# Replacements in a nanobody directed against a tetratricopeptide repeat protein

The target was a tetratricopeptide repeat protein from Pasteurellaceae.

Target sequence: MLELLFLLLPIAAAYGWYMGHRSAKKDQDDISNKLSRDYVAGVNFLLSNQTDKAVDLFLDMLQKQEVENEIESNSQFEAELTLGNLFRSRGEVDRALRIHQALDRSPHYSFEQKLLAKQQLAKDFMTIGFYDRAENLYIMLVDEPDFAENALQQLLVIYQKRKNGRMQLI

Starting nanobody (the binder), numbered sequentially rather than by an antibody scheme: EVKLVESGGGLVQPGGSLRLSCAASGSTSSFALMGWYRQTPGKQRDLVADIRFYGFAHYGDSVKGRFTISRDNTKNTVYLQMNSLKPEDTAVYYCYGLKLFSDDYWGQGTQVTVSS

All structures and binding outcomes were computed, and none was tested experimentally.

## Step 1: D to N at position 50, F to V at 56, L to P at 100

These three replacements were made to the starting binder, and the predicted outcome was a large decline in binding. In CDR2, D50 had grazed target P107 and F56 had rested against target V67 and Q76, while L100 in CDR3 had met target L97 and R98. The variant could not be placed reliably. Valine's shorter reach or proline's backbone constraint may have contributed, but their effects were inseparable.

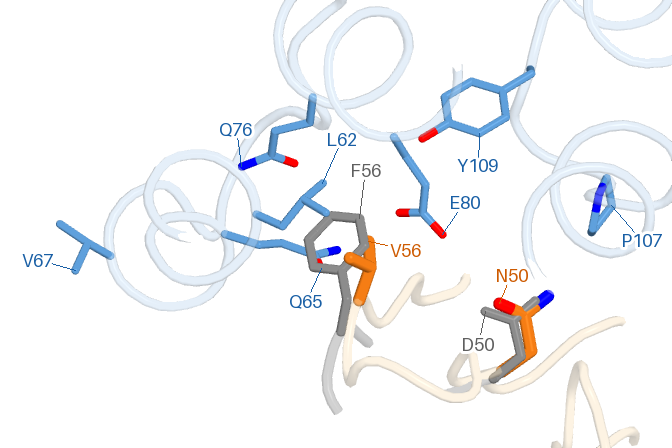
F to V at position 56 and D to N at 50 near target V67, Q76 and P107, with old side chains gray, new ones orange and target residues blue. Throughout, dashed lines are the polar contacts of just the one model drawn; the description keeps to bonds found in a majority of the models.

## Step 2: A to L at position 32

Following this CDR1 replacement, predicted affinity decreased relative to the running best, still the starting design. The binder's A32 had sat against target R98, and leucine yielded no dependable model of the complex. The site probably lacked room for a larger side chain.

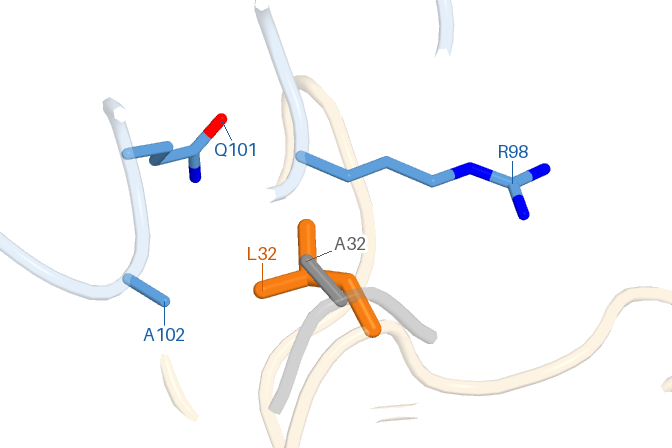
A to L at position 32, beside target R98, Q101 and A102.

## Step 3: Y to L at position 54, K to L at 99

This pair was judged roughly neutral for predicted binding and was not retained. In CDR2, leucine preserved Y54's backbone hydrogen bond to target Q63 and its contact with target I99, but no longer reached target L59. In CDR3, position 99 kept its backbone hydrogen bond to target Q101. Such bonds can survive a change of side chain, which may explain the tolerance.

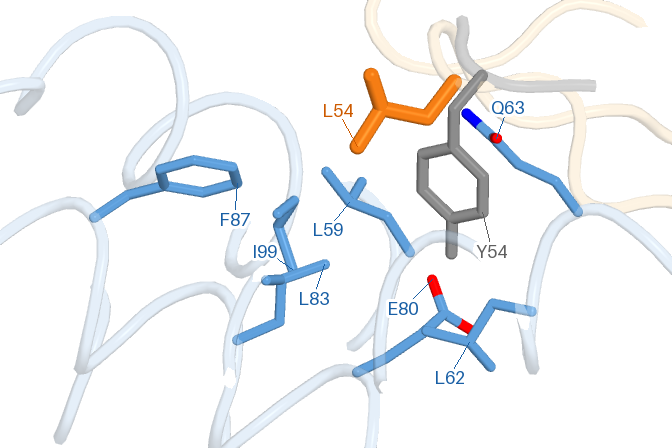
Y to L at position 54, among target residues including L59, Q63 and I99.

## Step 4: A to T at position 57, K to L at 99

Carrying these replacements, the binder was predicted to attach more firmly, and it became the running best. A57 in CDR2 had lacked a steady partner, whereas threonine lay against target Q65 and formed a backbone hydrogen bond to target Q76. Binder L99 kept the bond to target Q101. Elsewhere, binder R52 gained a hydrogen bond to target Y109 as binder H58 lost one. The new contacts made threonine the likelier contributor, although it was not tested alone.

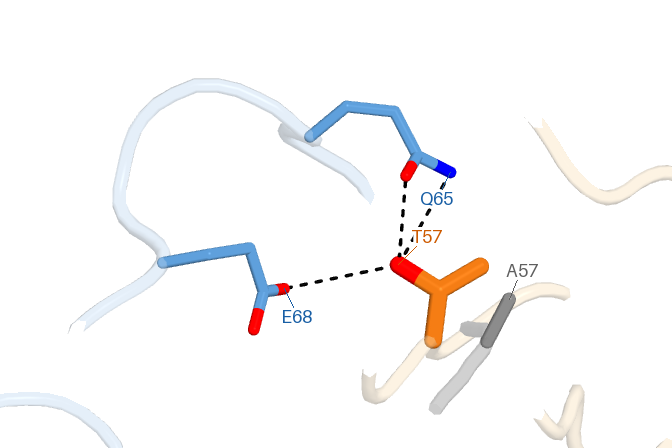
A to T at position 57, near target Q65 and E68.

## Step 5: G to P at position 55, T to P at 57, L to V at 100

When these replacements were made, the computed outcome was a steep decline, with no trustworthy binding arrangement. Binder G55 had only skirted target Q63 and Q65, T57 had engaged target Q65 and Q76, and L100 had leaned on target R98. Glycine permits backbone angles that proline forbids, so CDR2 may have been distorted, though the shorter valine in CDR3 could also have mattered.

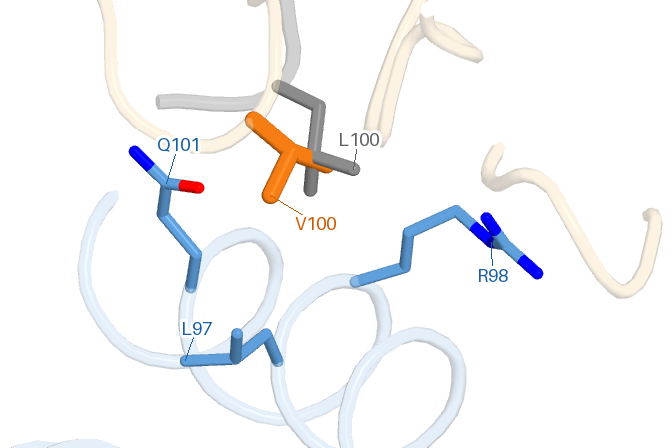
L to V at position 100, beside target L97, R98 and Q101.

## Step 6: Y to F at position 54, L to T at 99, S to A at 102

Predicted affinity fell sharply after these replacements, and the complex could not be modelled with confidence. Binder Y54 had contacted target R95, R98 and I99, with a backbone bond to Q63. In CDR3, L99 had bonded to target Q101, and S102 had been peripheral. Two hydroxyl groups were removed and a β-branched residue introduced, but the contacts did not reveal which change mattered.

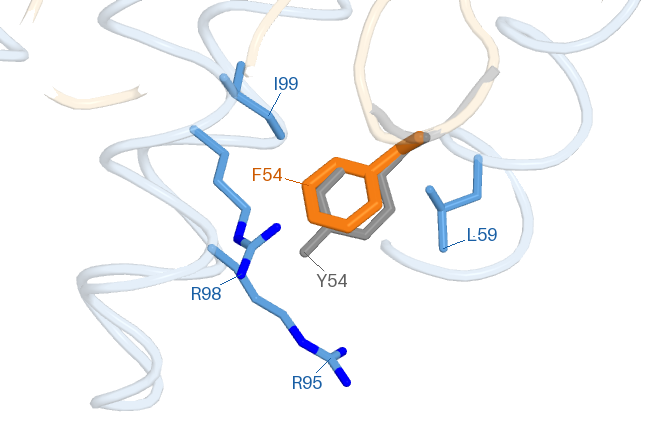
Y to F at position 54, overlaid on the earlier design's pose near target L59, R95, R98 and I99.

## Step 7: F to L at position 101

This CDR3 replacement was a winner for predicted binding and was carried forward. Leucine kept phenylalanine's contacts with target L97 and F125 and the backbone hydrogen bonds to target Q101 and R133, giving up only the packing against R133. Since no contact was added, the smaller, more flexible side chain may simply have fitted this hydrophobic patch better.

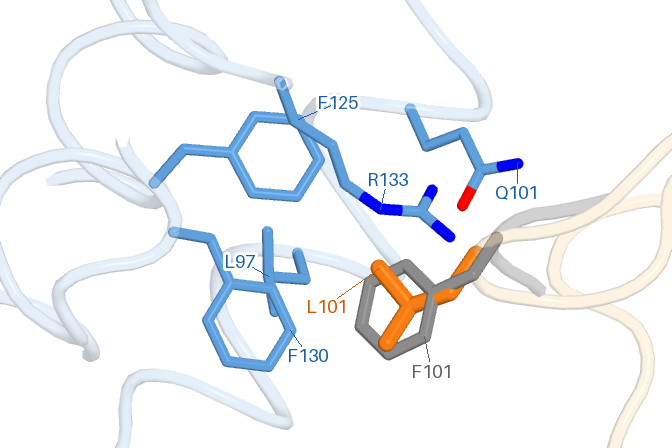
F to L at position 101, among target L97, Q101, F125, F130 and R133.

## Step 8: R to I at position 52, S to Q at 102

With this pair, the binder was expected to attach far less firmly. R52 in CDR2 had formed a salt bridge with target E80 and a hydrogen bond to target Y109, and had touched target A102. Isoleucine kept only the last of these, while binder position 102 remained marginal. Placing a branched hydrocarbon among polar partners may have been costly, but neither replacement was isolated.

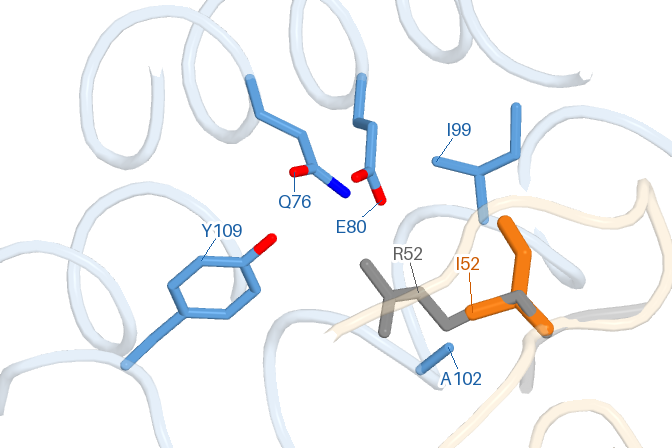
R to I at position 52, near target E80, A102 and Y109.

## Step 9: D to P at position 50, S to R at 102

These changes led to a large decline in predicted binding and left the binder's placement uncertain. Both original residues had been at the fringe of the interface, D50 near target S106 and P107, and S102 near target Q101 and R133. Proline may have disturbed the strand leading into CDR2, or arginine may have been repelled by target R133.

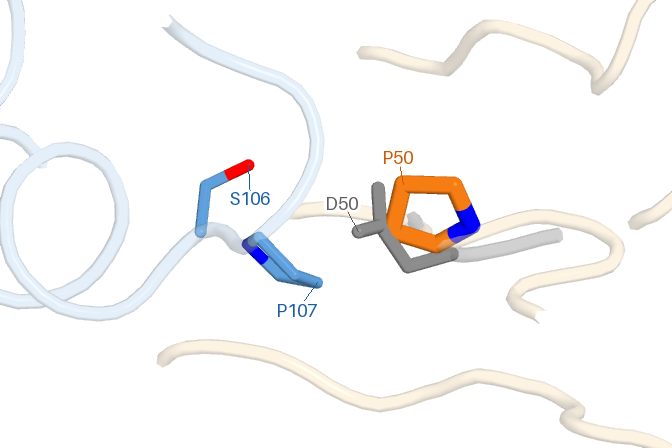
D to P at position 50, beside target S106 and P107.

## Step 10: D to L at position 50

Predicted affinity was approximately maintained after this replacement, and the running best stood. Leucine settled against target P107, which aspartate had only brushed, but the binder's framework residue Y37 lost its contact with that proline. One nonpolar contact appeared to have been traded for another.

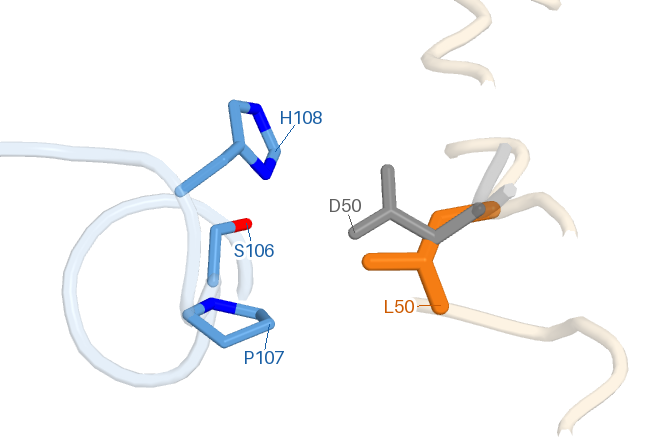
D to L at position 50, beside target S106, P107 and H108.

## Step 11: T to P at position 57, L to E at 99

This pair proved about neutral for modelled binding and was not kept. Proline exchanged threonine's backbone bond to target Q76 for contact with target Q65, and glutamate preserved the backbone bond to target Q101. Binder position 99 had now accommodated positive, nonpolar and negative side chains, suggesting that its main chain mattered most. Proline at 57 was also unlikely to have caused the decline in step 5 by itself.

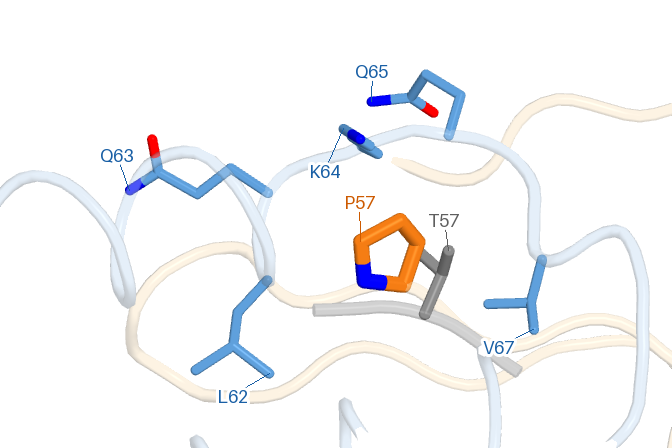
T to P at position 57, near target Q63, Q65 and V67.

## Step 12: T to I at position 28

Carrying this CDR1 replacement, the binder was predicted to attach much less firmly. Neither side chain touched the target consistently. Elsewhere, binder Y54 lost contact with target R95 and R98, and Y37 with target P107, while binder S29, L33 and F53 gained contacts. An indirect effect on loop shape was possible, but the contacts did not explain so large a loss.

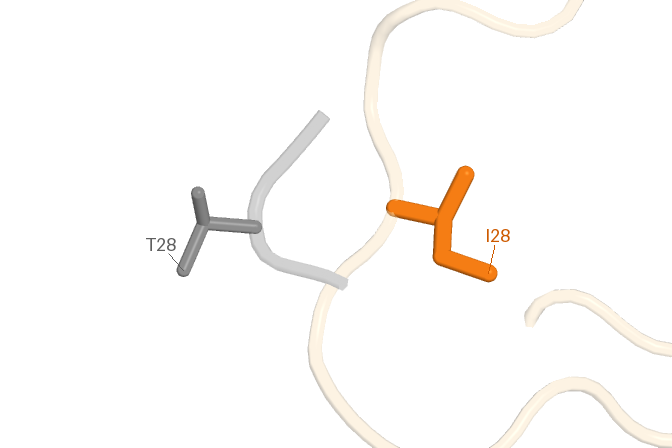
T to I at position 28, with the old binder overlaid on the new pose and no target residue close enough to draw.

## Step 13: Y to K at position 54, T to L at 57

These CDR2 replacements produced a severe decline in predicted binding. Tyrosine had spanned target L59, R95, R98 and I99 and bonded through its backbone to Q63, whereas lysine merely grazed Q63. Leucine at 57 lost the backbone bond to target Q76. A positive charge probably suited the hydrophobic, arginine-flanked site poorly, although either loss could have contributed.

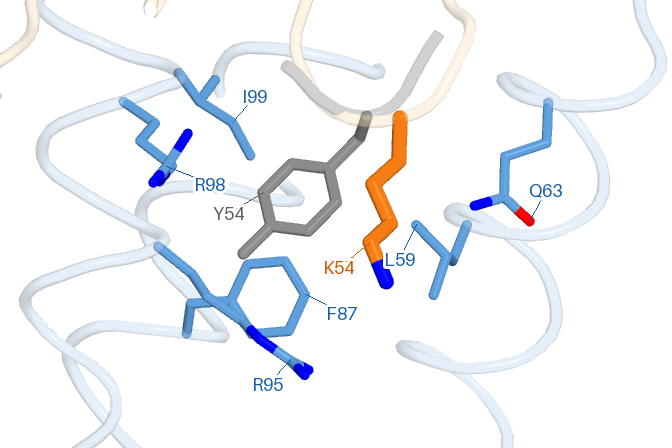
Y to K at position 54, among target L59, Q63, R95, R98 and I99.

## Step 14: A to W at position 32, Y to Q at 54

Computed affinity decreased greatly with this pair, and no credible pose emerged. Binder A32 had lightly touched target R98, Q101 and A102, where tryptophan probably caused crowding, consistent with step 2. Glutamine also removed the ring that had covered target L59 and I99, so the decline could not be assigned to one position.

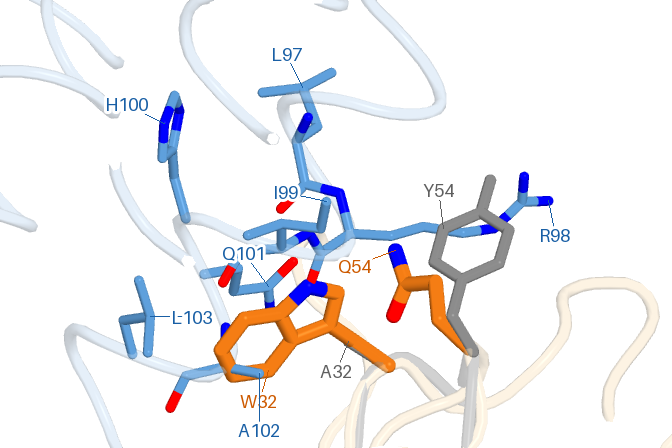
Y to Q at position 54 and A to W at 32, overlaid on the earlier design's pose near target R98, I99, Q101 and A102.

## Step 15: T to N at position 57, L to W at 98, D to Y at 104

This combination was a loser for predicted binding. Asparagine shifted the backbone bond from target Q76 to Q65. In CDR3, tryptophan retained leucine's contact with target R105 but not Q101, and tyrosine abolished aspartate's salt bridge to target R105. Losing that charge pair was a plausible cause, although binder Y54 also lost its bond to target Q63.

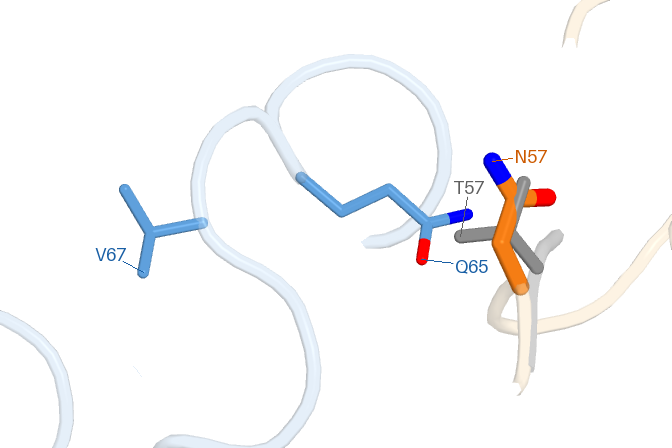
T to N at position 57, near target Q65 and V67.

## Step 16: D to L at position 50, R to N at 52, H to N at 58

With these CDR2 replacements, the binder was predicted to attach more firmly, and it became the running best. Binder L50 again met target P107. N52 relinquished the salt bridge to target E80 and the bond to target Y109, while N58 kept histidine's contact with target H108 and hydrogen bond to Y109. Binder L33 gained contact with target A102, and framework K64 formed a salt bridge with target E70.

Because L50 alone had been neutral, the gain probably required one or both asparagines, whose compact polar side chains may have let the binder settle differently. The bridge to E80 was evidently dispensable here.

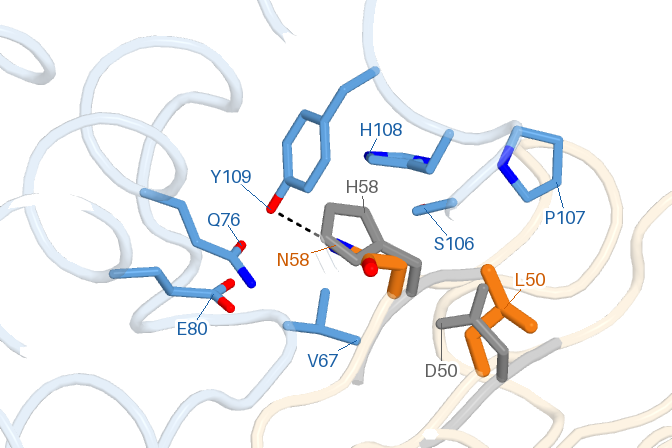
H to N at position 58 and D to L at 50, near target P107, H108 and Y109.

## Step 17: D to E at position 104

This CDR3 replacement was made with essentially no change in predicted binding, and it was not retained. Glutamate preserved the salt bridge to target R105 and added packing against it. The charge appeared to matter more than the side chain's length.

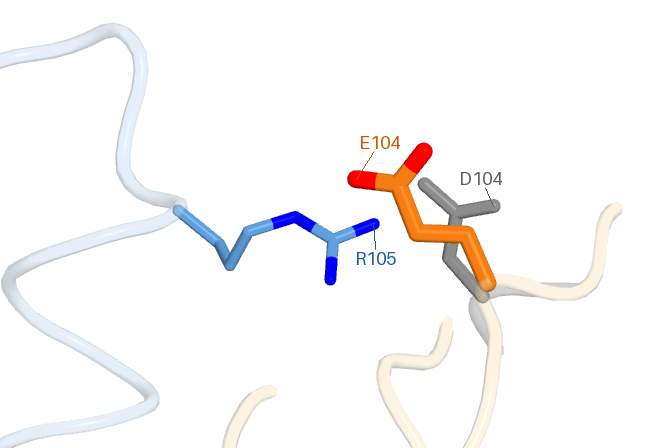
D to E at position 104, beside target R105.

## The final design

The best design, from step 16, carried L50, N52, T57, N58, L99 and L101. Its interface was modelled with confidence, and its predicted binding far exceeded that of the starting binder.

Final sequence: EVKLVESGGGLVQPGGSLRLSCAASGSTSSFALMGWYRQTPGKQRDLVALINFYGFTNYGDSVKGRFTISRDNTKNTVYLQMNSLKPEDTAVYYCYGLLLLSDDYWGQGTQVTVSS

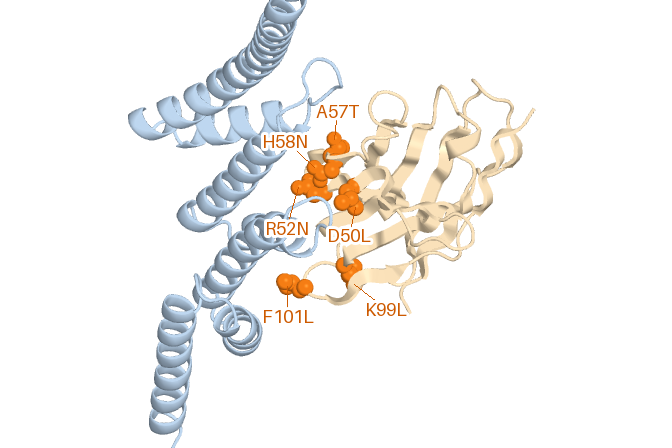
The final complex, with the target pale blue, the binder pale orange and side chains differing from the start as orange spheres.

## What the predictions favored

CDR2 and CDR3 carried most of the modelled interface. In CDR2, the predictions favored hydrophobic side chains: F53 against target R98, Y54 against target L59, R95, R98 and I99, and F56 against target L59, L62 and L83. Leucine was tolerated at 54 in one pairing. Small polar residues suited binder positions 52, 57 and 58, the latter two bonding to target Q76 and Y109. Binder L50 covered target P107, and K64 paired with target E70.

In CDR3, the favored design placed leucines at 98, 100 and 101 along target L97, R98, Q101, R105 and F125, with leucine preferred to phenylalanine at 101. Binder position 99 supplied a backbone bond and accepted varied side chains, while either acidic residue at 104 complemented target R105.

The predictions argued against bulk at binder position 32 and isoleucine at 28. Lysine or glutamine at 54, isoleucine at 52, proline at 50 or 55, and replacement of L100 or S102 also warranted caution, although these appeared only in combination with other changes.